Swapping side chains on a nanobody against an Hpt domain

The target is an Hpt domain-containing protein from an uncultured Desulfovibrio species: MGEHFLDVKEALPRVGGNETLYRKLLGTFMEDERETAVQVEGALRNDDRDTAWKLVHNLKGAAANLGAKPLASAAFELEMAIRAGADTAALLGRFSRTLTDTLVAMATYRSA

The starting binder is a nanobody (VHH): EVQLVESGGGLVQAGGSLRLSCVASGIISSGHVMAWYRQPPGNERDWVATIFGGDIDYADSVKGRFTVSRDNAKNTLYLQMNSLEPEDTATYYCWDFRKQIWGQGTLVTVSS

Predicted complex (target, then binder):
Amino acid sequence: MGEHFLDVKEALPRVGGNETLYRKLLGTFMEDERETAVQVEGALRNDDRDTAWKLVHNLKGAAANLGAKPLASAAFELEMAIRAGADTAALLGRFSRTLTDTLVAMATYRSA
Amino acid sequence: EVQLVESGGGLVQAGGSLRLSCVASGIISSGHVMAWYRQPPGNERDWVATIFGGDIDYADSVKGRFTVSRDNAKNTLYLQMNSLEPEDTATYYCWDFRKQIWGQGTLVTVSS
Repeated sequence: MGEHFLDVKEALPRVGGNETLYRKLLGTFMEDERETAVQVEGALRNDDRDTAWKLVHNLKGAAANLGAKPLASAAFELEMAIRAGADTAALLGRFSRTLTDTLVAMATYRSA
Repeated sequence: EVQLVESGGGLVQAGGSLRLSCVASGIISSGHVMAWYRQPPGNERDWVATIFGGDIDYADSVKGRFTVSRDNAKNTLYLQMNSLEPEDTATYYCWDFRKQIWGQGTLVTVSS
């Protein structure tokens, strides 16, 4: 279950196999992105597509770097819809749920 | 938008030293996660070192020879490279975790 949301084996080589550093990076991501789904929703409600896109784009890069592949995929689809001016409601819902599950997986890994 | 510019690369004989600089257009603070990577000719980028707050982690291959430091007043990250070996020949990049950006790179060539 947690491995679905966080592919540690794929991500660790990017920090030389340093698990302590990887756990610190997960913590940084969790602190930075805890509210991102709410912030993206608010930005879209205010018709501020630039802010919404930047938030999702930044998260996508960090998620991919850490091995959070489902979250990176959900973020990619959402950022493309934002850029195209397409309907975002379903994609935002998927993004928000995937973010929640990913943060749980990260917290679980950090405490192990 | 933050931009990173590396400098200080060049040709040096084995056993020599170089200091690389990475100047950021934005503020670098103790909470900012930054790293050095290197890409040997014809190969993939390899992790060299990361600075996260007061903690610095190094790849085993450079430990004891390379030192990372940060000058927040100048928005600059440094990589001091001592006891250089031909295997250290690479283009060196600095990287910012939160913004997911890379510098343009600076070439270091270590000759025997």

Residues are numbered sequentially along each chain shown, not by an antibody numbering scheme. All structures and binding changes here are computed, and none has been checked by experiment.

The site on the target is mostly helical. It has a hydrophobic middle, formed by Leu21, Leu25, Ala62 and Leu66 with Thr28 alongside, and two oppositely charged residues, Lys24 and Asp32. A short loop at Gly16 and Asn18 adds to the surface.

The nanobody meets this site with all three of its complementarity-determining regions (CDRs) and part of its framework. In CDR1, Val33 rests against the target's Leu25. In CDR2, Thr50 meets Leu21, Phe52 lies along Lys24, and Asp55 forms a salt bridge with that same lysine. In CDR3, Trp95 leans on Asn65, Phe97 covers much of the hydrophobic middle, Arg98 pairs with Asp32, and Gln100 lies over Gly61 and Ala62. From the framework, Tyr37 hydrogen-bonds to the backbone of the target's Arg14, and Trp47 sits against Val15, Gly16 and Leu21.

Each round makes one swap in the current lead, meaning the best design so far, and is judged against it. At the outset, that is the starting nanobody.

Round 1. Lys99Arg, in CDR3, is predicted to be tolerated, with essentially no change. The lysine only grazes the target's Asn58, and the arginine does the same. Both are long and positively charged, and the extra hydrogen-bonding capacity of arginine apparently finds no use here. The swap is not kept.

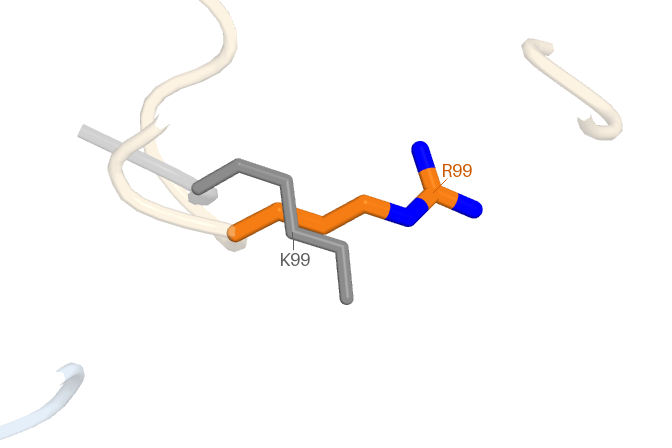
Lys99Arg, with the old side chain in gray and the new one in orange; target residues, blue in these close-ups, are too far away to be drawn here. In every panel, a dashed line is a polar contact in that particular model; the discussion ignores those that don't recur across predictions.

Round 2. Gln100Glu, also in CDR3, is predicted to be damaging. The glutamine lies against the target's Gly61 and Ala62, whereas the glutamate meets Gly61 and Ala64. Elsewhere, the binder's Tyr37 gains contact with Arg14, and its Phe97 gains a backbone hydrogen bond to Asn65 but loses touch with Thr28. The two side chains are nearly the same shape, so the likely cost is placing a charge over small, uncharged residues. Extra contacts do not by themselves make a better design, and Gln100 stays.

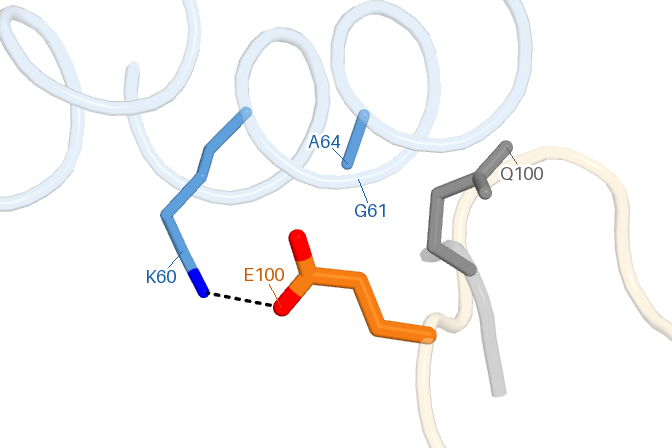
Gln100Glu near the target's Lys60, Gly61 and Ala64, with the old binder laid onto the new pose.

Round 3. For Arg98Leu, the prediction is severely damaging. This CDR3 arginine lies against the target's Asp32 and forms a salt bridge with it. Leucine is shorter and uncharged, so it offers the carboxylate no partner. The variant cannot be placed reliably on the target, which leaves no new contacts to examine, but the lost charge pair is the natural explanation. The current lead keeps Arg98.

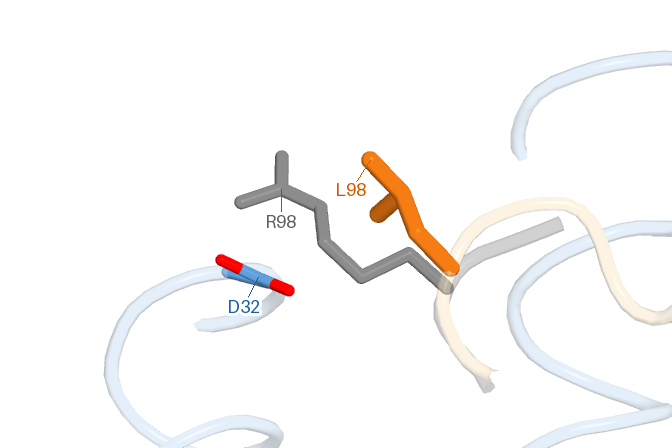
Arg98Leu beside the target's Asp32, with the variant laid onto the earlier design's pose.

Round 4. Asp55Asn, in CDR2, is predicted to be highly damaging. The aspartate makes a salt bridge with the target's Lys24, and with asparagine there is no dependable model of the complex. Asparagine keeps nearly the same size and can still hydrogen-bond, so this is a fairly clean test of charge. It suggests that the negative charge itself matters, and Asp55 is retained.

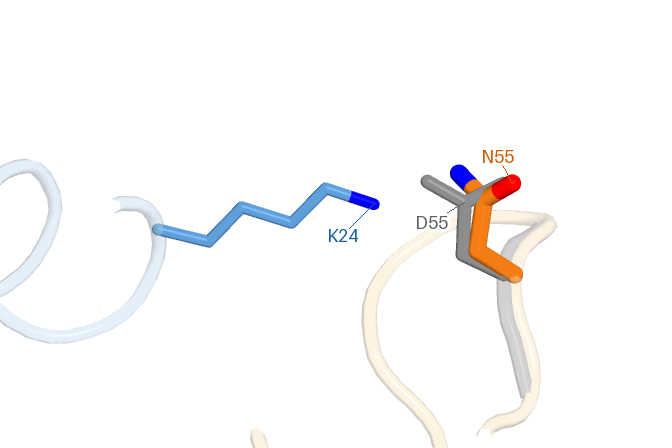
Asp55Asn beside the target's Lys24, with the variant laid onto the earlier design's pose.

Round 5. A large, damaging effect is predicted for Thr50Lys. The compact CDR2 threonine sits against the target's Leu21, while the lysine variant has no well-defined binding arrangement. A long, charged side chain probably fits poorly against this hydrophobic residue, although one swap cannot separate size from charge. Thr50 remains.

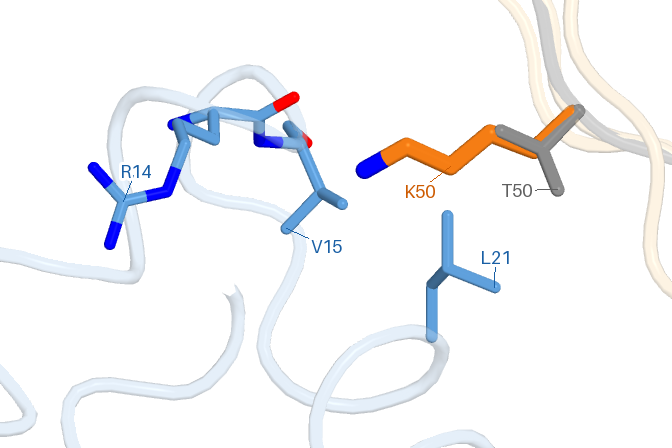
Thr50Lys near the target's Arg14, Val15 and Leu21, with the variant laid onto the earlier design's pose.

Round 6. Asp57Asn, another CDR2 swap, is predicted to be damaging. The aspartate makes only faint contact with the target's Asn18 and Leu21, yet the asparagine variant cannot be positioned with confidence. Such light contacts do not explain the result. Possibly the charge helps near Lys24, and asparagine gives it up without offering anything in exchange. The current lead is unchanged.

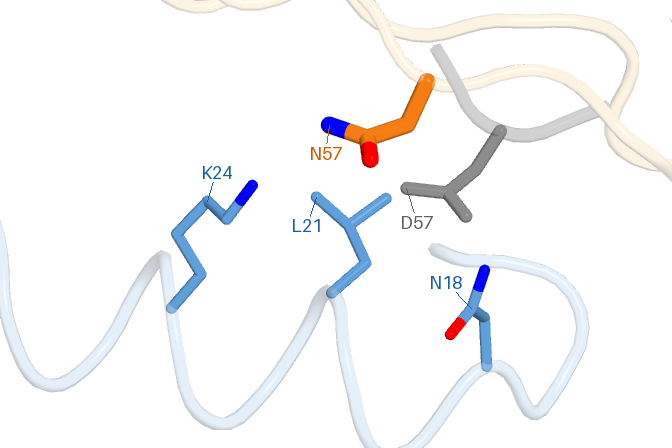
Asp57Asn with the target's Asn18, Leu21 and Lys24.

Round 7. Asp55Ala is predicted to be severely damaging. Alanine cuts the side chain back to a methyl group, which cannot form the aspartate's salt bridge with the target's Lys24, and no trustworthy complex emerges. Together with the asparagine result, this points to the missing carboxylate as the common cause. The swap is dropped.

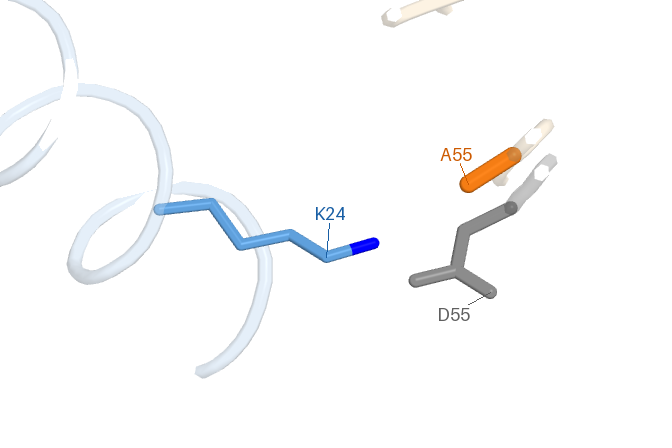
Asp55Ala with the target's Lys24.

Round 8. With Gln100Leu, the predicted effect is strongly damaging. Glutamine fits over the target's Gly61 and Ala62, but the leucine variant's placement is uncertain. Small residues like these leave the helix backbone close to the surface, which may suit a slender, polar side chain better than a branched, oily one. Since glutamate also fares worse, the position seems to prefer a group that is polar but neutral. Gln100 stays.

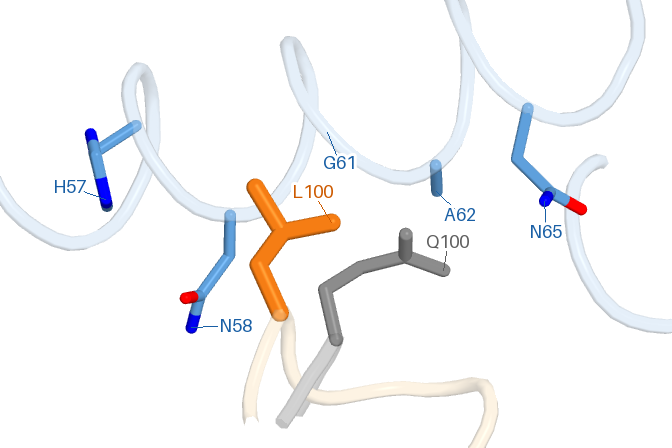
Gln100Leu near the target's Asn58, Gly61, Ala62 and Asn65, with the variant laid onto the earlier design's pose.

Round 9. Val33Met, in CDR1, is predicted to be very damaging. The valine rests on the target's Leu25, and methionine leaves the binder without a reliable position. Both residues are hydrophobic, so shape is the more plausible cause: valine is short and branches right next to the backbone, while methionine is long and flexible. The swap is not carried forward.

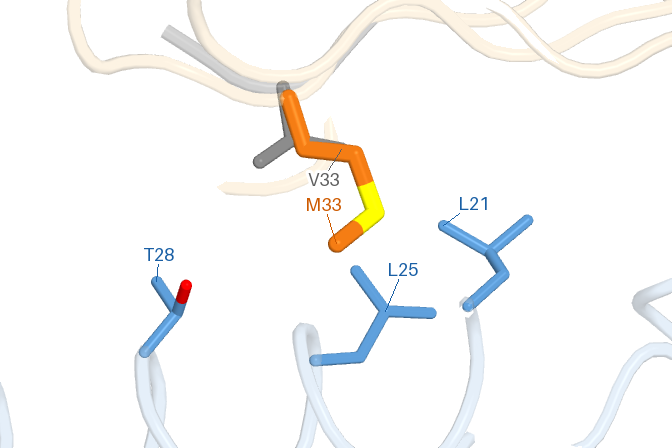
Val33Met near the target's Leu21, Leu25 and Thr28, with the variant laid onto the earlier design's pose.

Round 10. The prediction for Phe97Met is heavily damaging. The CDR3 phenylalanine contacts the target's Leu25, Thr28, Ala62 and Leu66, bridging the two sides of the hydrophobic middle. The methionine variant yields no convincing complex. A flexible chain presumably cannot replace the broad, rigid face of the ring, and Phe97 is kept.

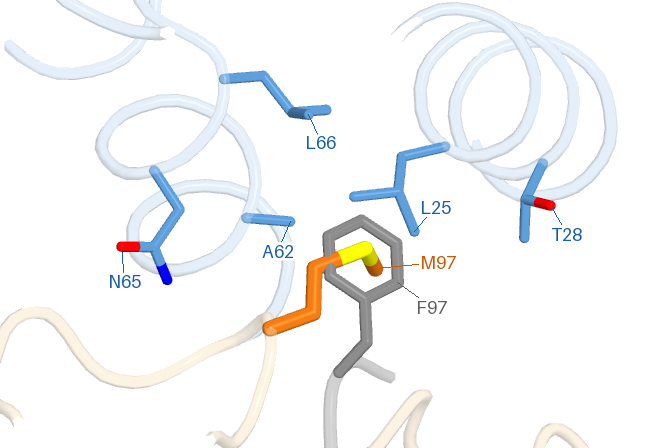
Phe97Met with the target's Leu25, Thr28, Ala62, Asn65 and Leu66.

Round 11. Ser29Phe, in CDR1, is predicted to be advantageous. Neither the serine nor the phenylalanine makes steady contact with the target. The change appears elsewhere, as the binder's Phe52 now reaches Leu25. The new ring might alter how CDR1 sits and so shift its neighbors, but the contacts do not establish a mechanism. This variant becomes the current lead.

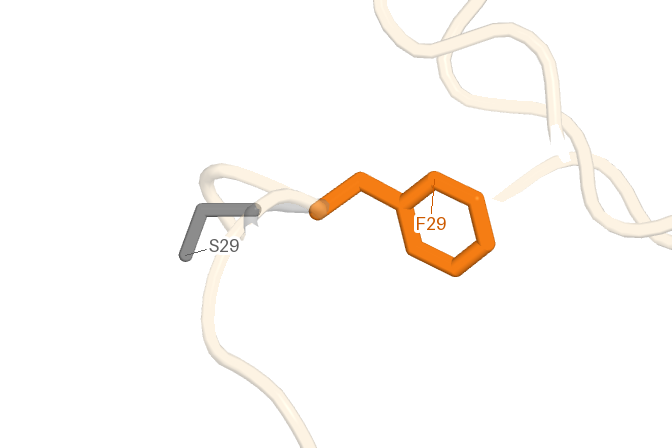
Ser29Phe, with the old binder laid onto the new pose and no target residue close enough to be drawn.

Round 12. Lys99His is predicted to be damaging. Like the lysine, the histidine only brushes the target's Asn58, so the contacts leave the difference unexplained. Arginine is tolerated here while the shorter, mostly neutral histidine is not, which may reflect a preference for length or positive charge. The current lead keeps Lys99.

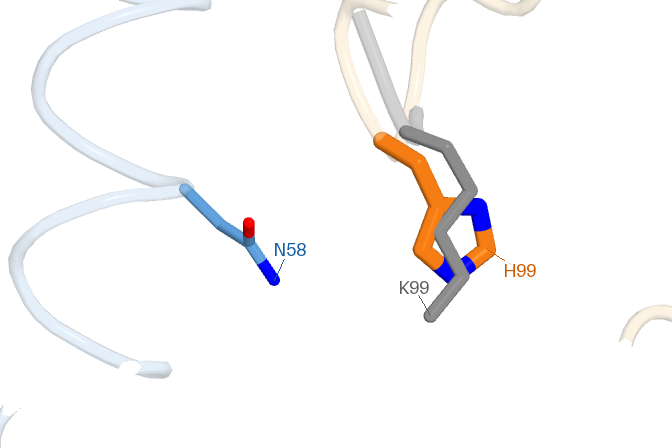
Lys99His with the target's Asn58.

Round 13. Val33Leu is predicted to be severely damaging. In the current lead, the valine makes only marginal contact with the target's Leu25. Leucine adds a carbon, but its variant cannot be modelled reliably on the target. Like methionine, leucine lacks a branch at the beta carbon, the one next to the backbone, and carries its bulk farther out, where it may not fit. The swap is discarded.

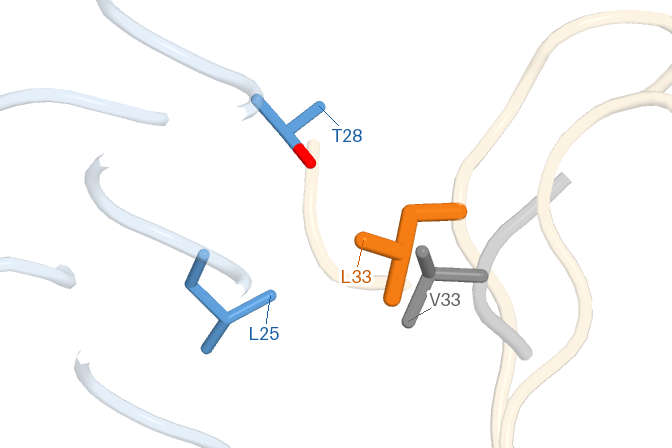
Val33Leu with the target's Leu25 and Thr28.

Round 14. Phe97Leu has a strongly damaging predicted effect. The ring in the current lead lies against the target's Leu25, Thr28 and Leu66, and with leucine the binding arrangement becomes uncertain. Two different aliphatic replacements have now fared badly, so hydrophobicity alone appears insufficient. The ring's size and flatness probably let it span the patch, and Phe97 stays.

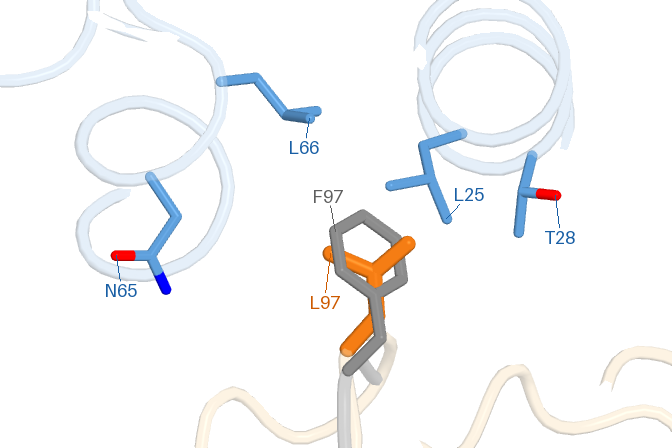
Phe97Leu with the target's Leu25, Thr28, Asn65 and Leu66.

Round 15. Val33Ile is predicted to be advantageous. Where valine just skims the target's Leu25, isoleucine settles against both Leu25 and Thr28. It keeps valine's beta branch and extends one arm by a carbon. Leucine has exactly the same atoms and fares far worse, so the gain seems to come from where the added bulk sits. Ile33 joins Phe29 in the current lead.

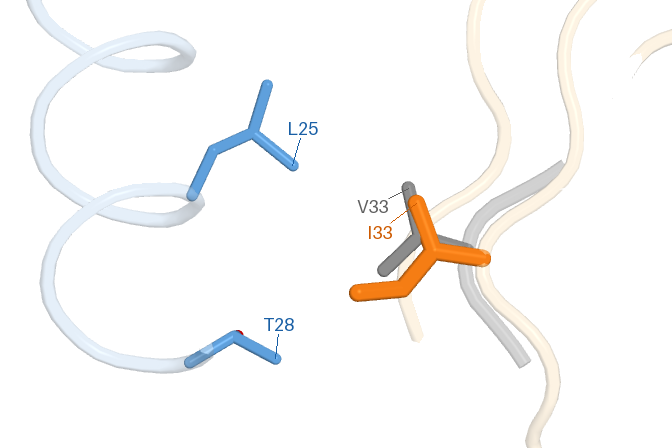
Val33Ile with the target's Leu25 and Thr28.

Round 16. For Asp55Leu, the predicted outcome is severely damaging. The salt bridge to the target's Lys24 can no longer form, and the variant has no dependable position. Leucine could in principle lie along the lysine's hydrocarbon stem, but nothing suggests that it compensates. Polar, small and hydrophobic replacements all fare badly, and all lack the negative charge. Asp55 remains.

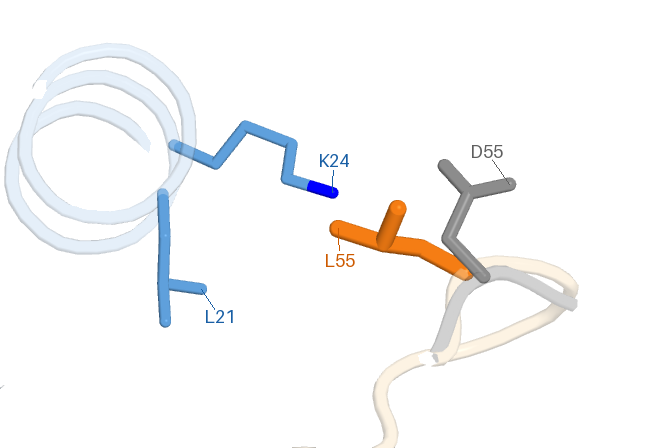
Asp55Leu near the target's Leu21 and Lys24, with the variant laid onto the earlier design's pose.

Round 17. Asp57Phe is predicted to be advantageous. In the current lead, the aspartate has closer contacts than it did at the start, with a hydrogen bond to the target's Asn18 and a salt bridge to Lys24. Phenylalanine gives up both and instead lies against Thr20, Leu21 and Lys24. Its nonpolar surface likely more than repays the loss, something asparagine could not do, and the binder's Asp55 is still there to pair with the lysine. The swap is carried forward.

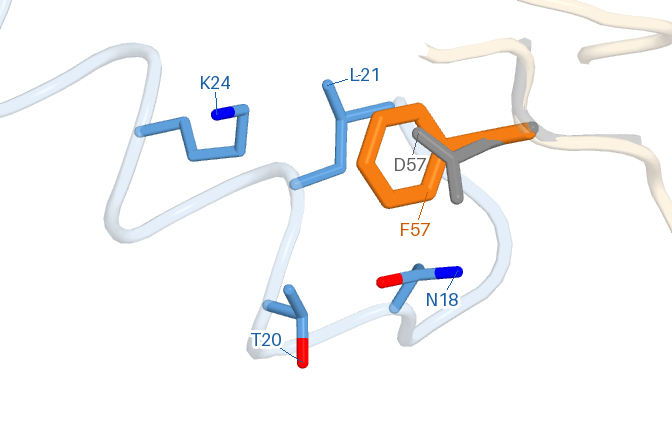
Asp57Phe with the target's Asn18, Thr20, Leu21 and Lys24.

The best design overall is Ser29Phe/Val33Ile/Asp57Phe: EVQLVESGGGLVQAGGSLRLSCVASGIIFSGHIMAWYRQPPGNERDWVATIFGGDIFYADSVKGRFTVSRDNAKNTLYLQMNSLEPEDTATYYCWDFRKQIWGQGTLVTVSS

It is predicted to be a large improvement on the starting nanobody, and its interface is modelled with confidence. In this model, the binder's Ile33 rests mainly on Thr28, while Phe52 and Phe97 cover Leu25. Arg98 keeps its salt bridge and also makes a backbone hydrogen bond to the target's Asn58.

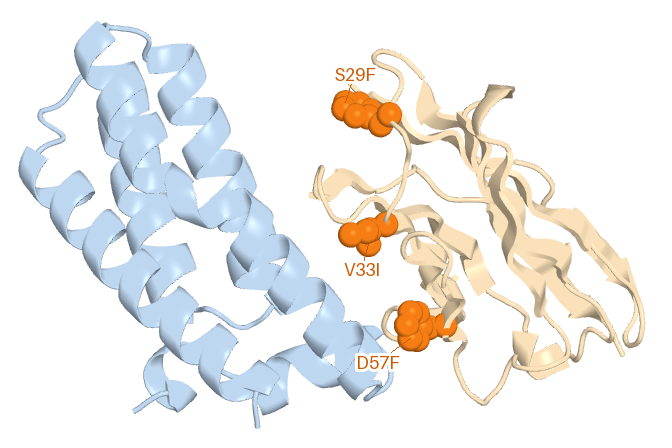
The whole final complex, with the target in pale blue, the binder in pale orange and the side chains that differ from the start as orange spheres.

For this target, the predictions favor well-shaped hydrophobic contacts held between two salt bridges. The binder needs a negative charge at position 55 for the target's Lys24, and does best keeping Arg98 for Asp32. Between them, the favored residues are an aromatic ring at 97 over Leu25, Thr28 and Leu66, a beta-branched isoleucine at 33, and a compact threonine at 50 against Leu21. Phenylalanine is favored at 57, where it covers Thr20, Leu21 and Lys24, and at 29, where its benefit seems indirect. Glutamine suits position 100, and either lysine or arginine suits 99. The binder's Tyr37, Trp47, Phe52 and Trp95 also contact the target, but their importance is untested.

The predictions argue against removing the charge at 55 or 98, putting lysine at 50, or using leucine or methionine at 33 or 97. They also disfavor asparagine at 57, histidine at 99, and glutamate or leucine at 100. Similar-looking side chains are often not interchangeable here, so each should be chosen for its shape and charge against the particular target residues it faces.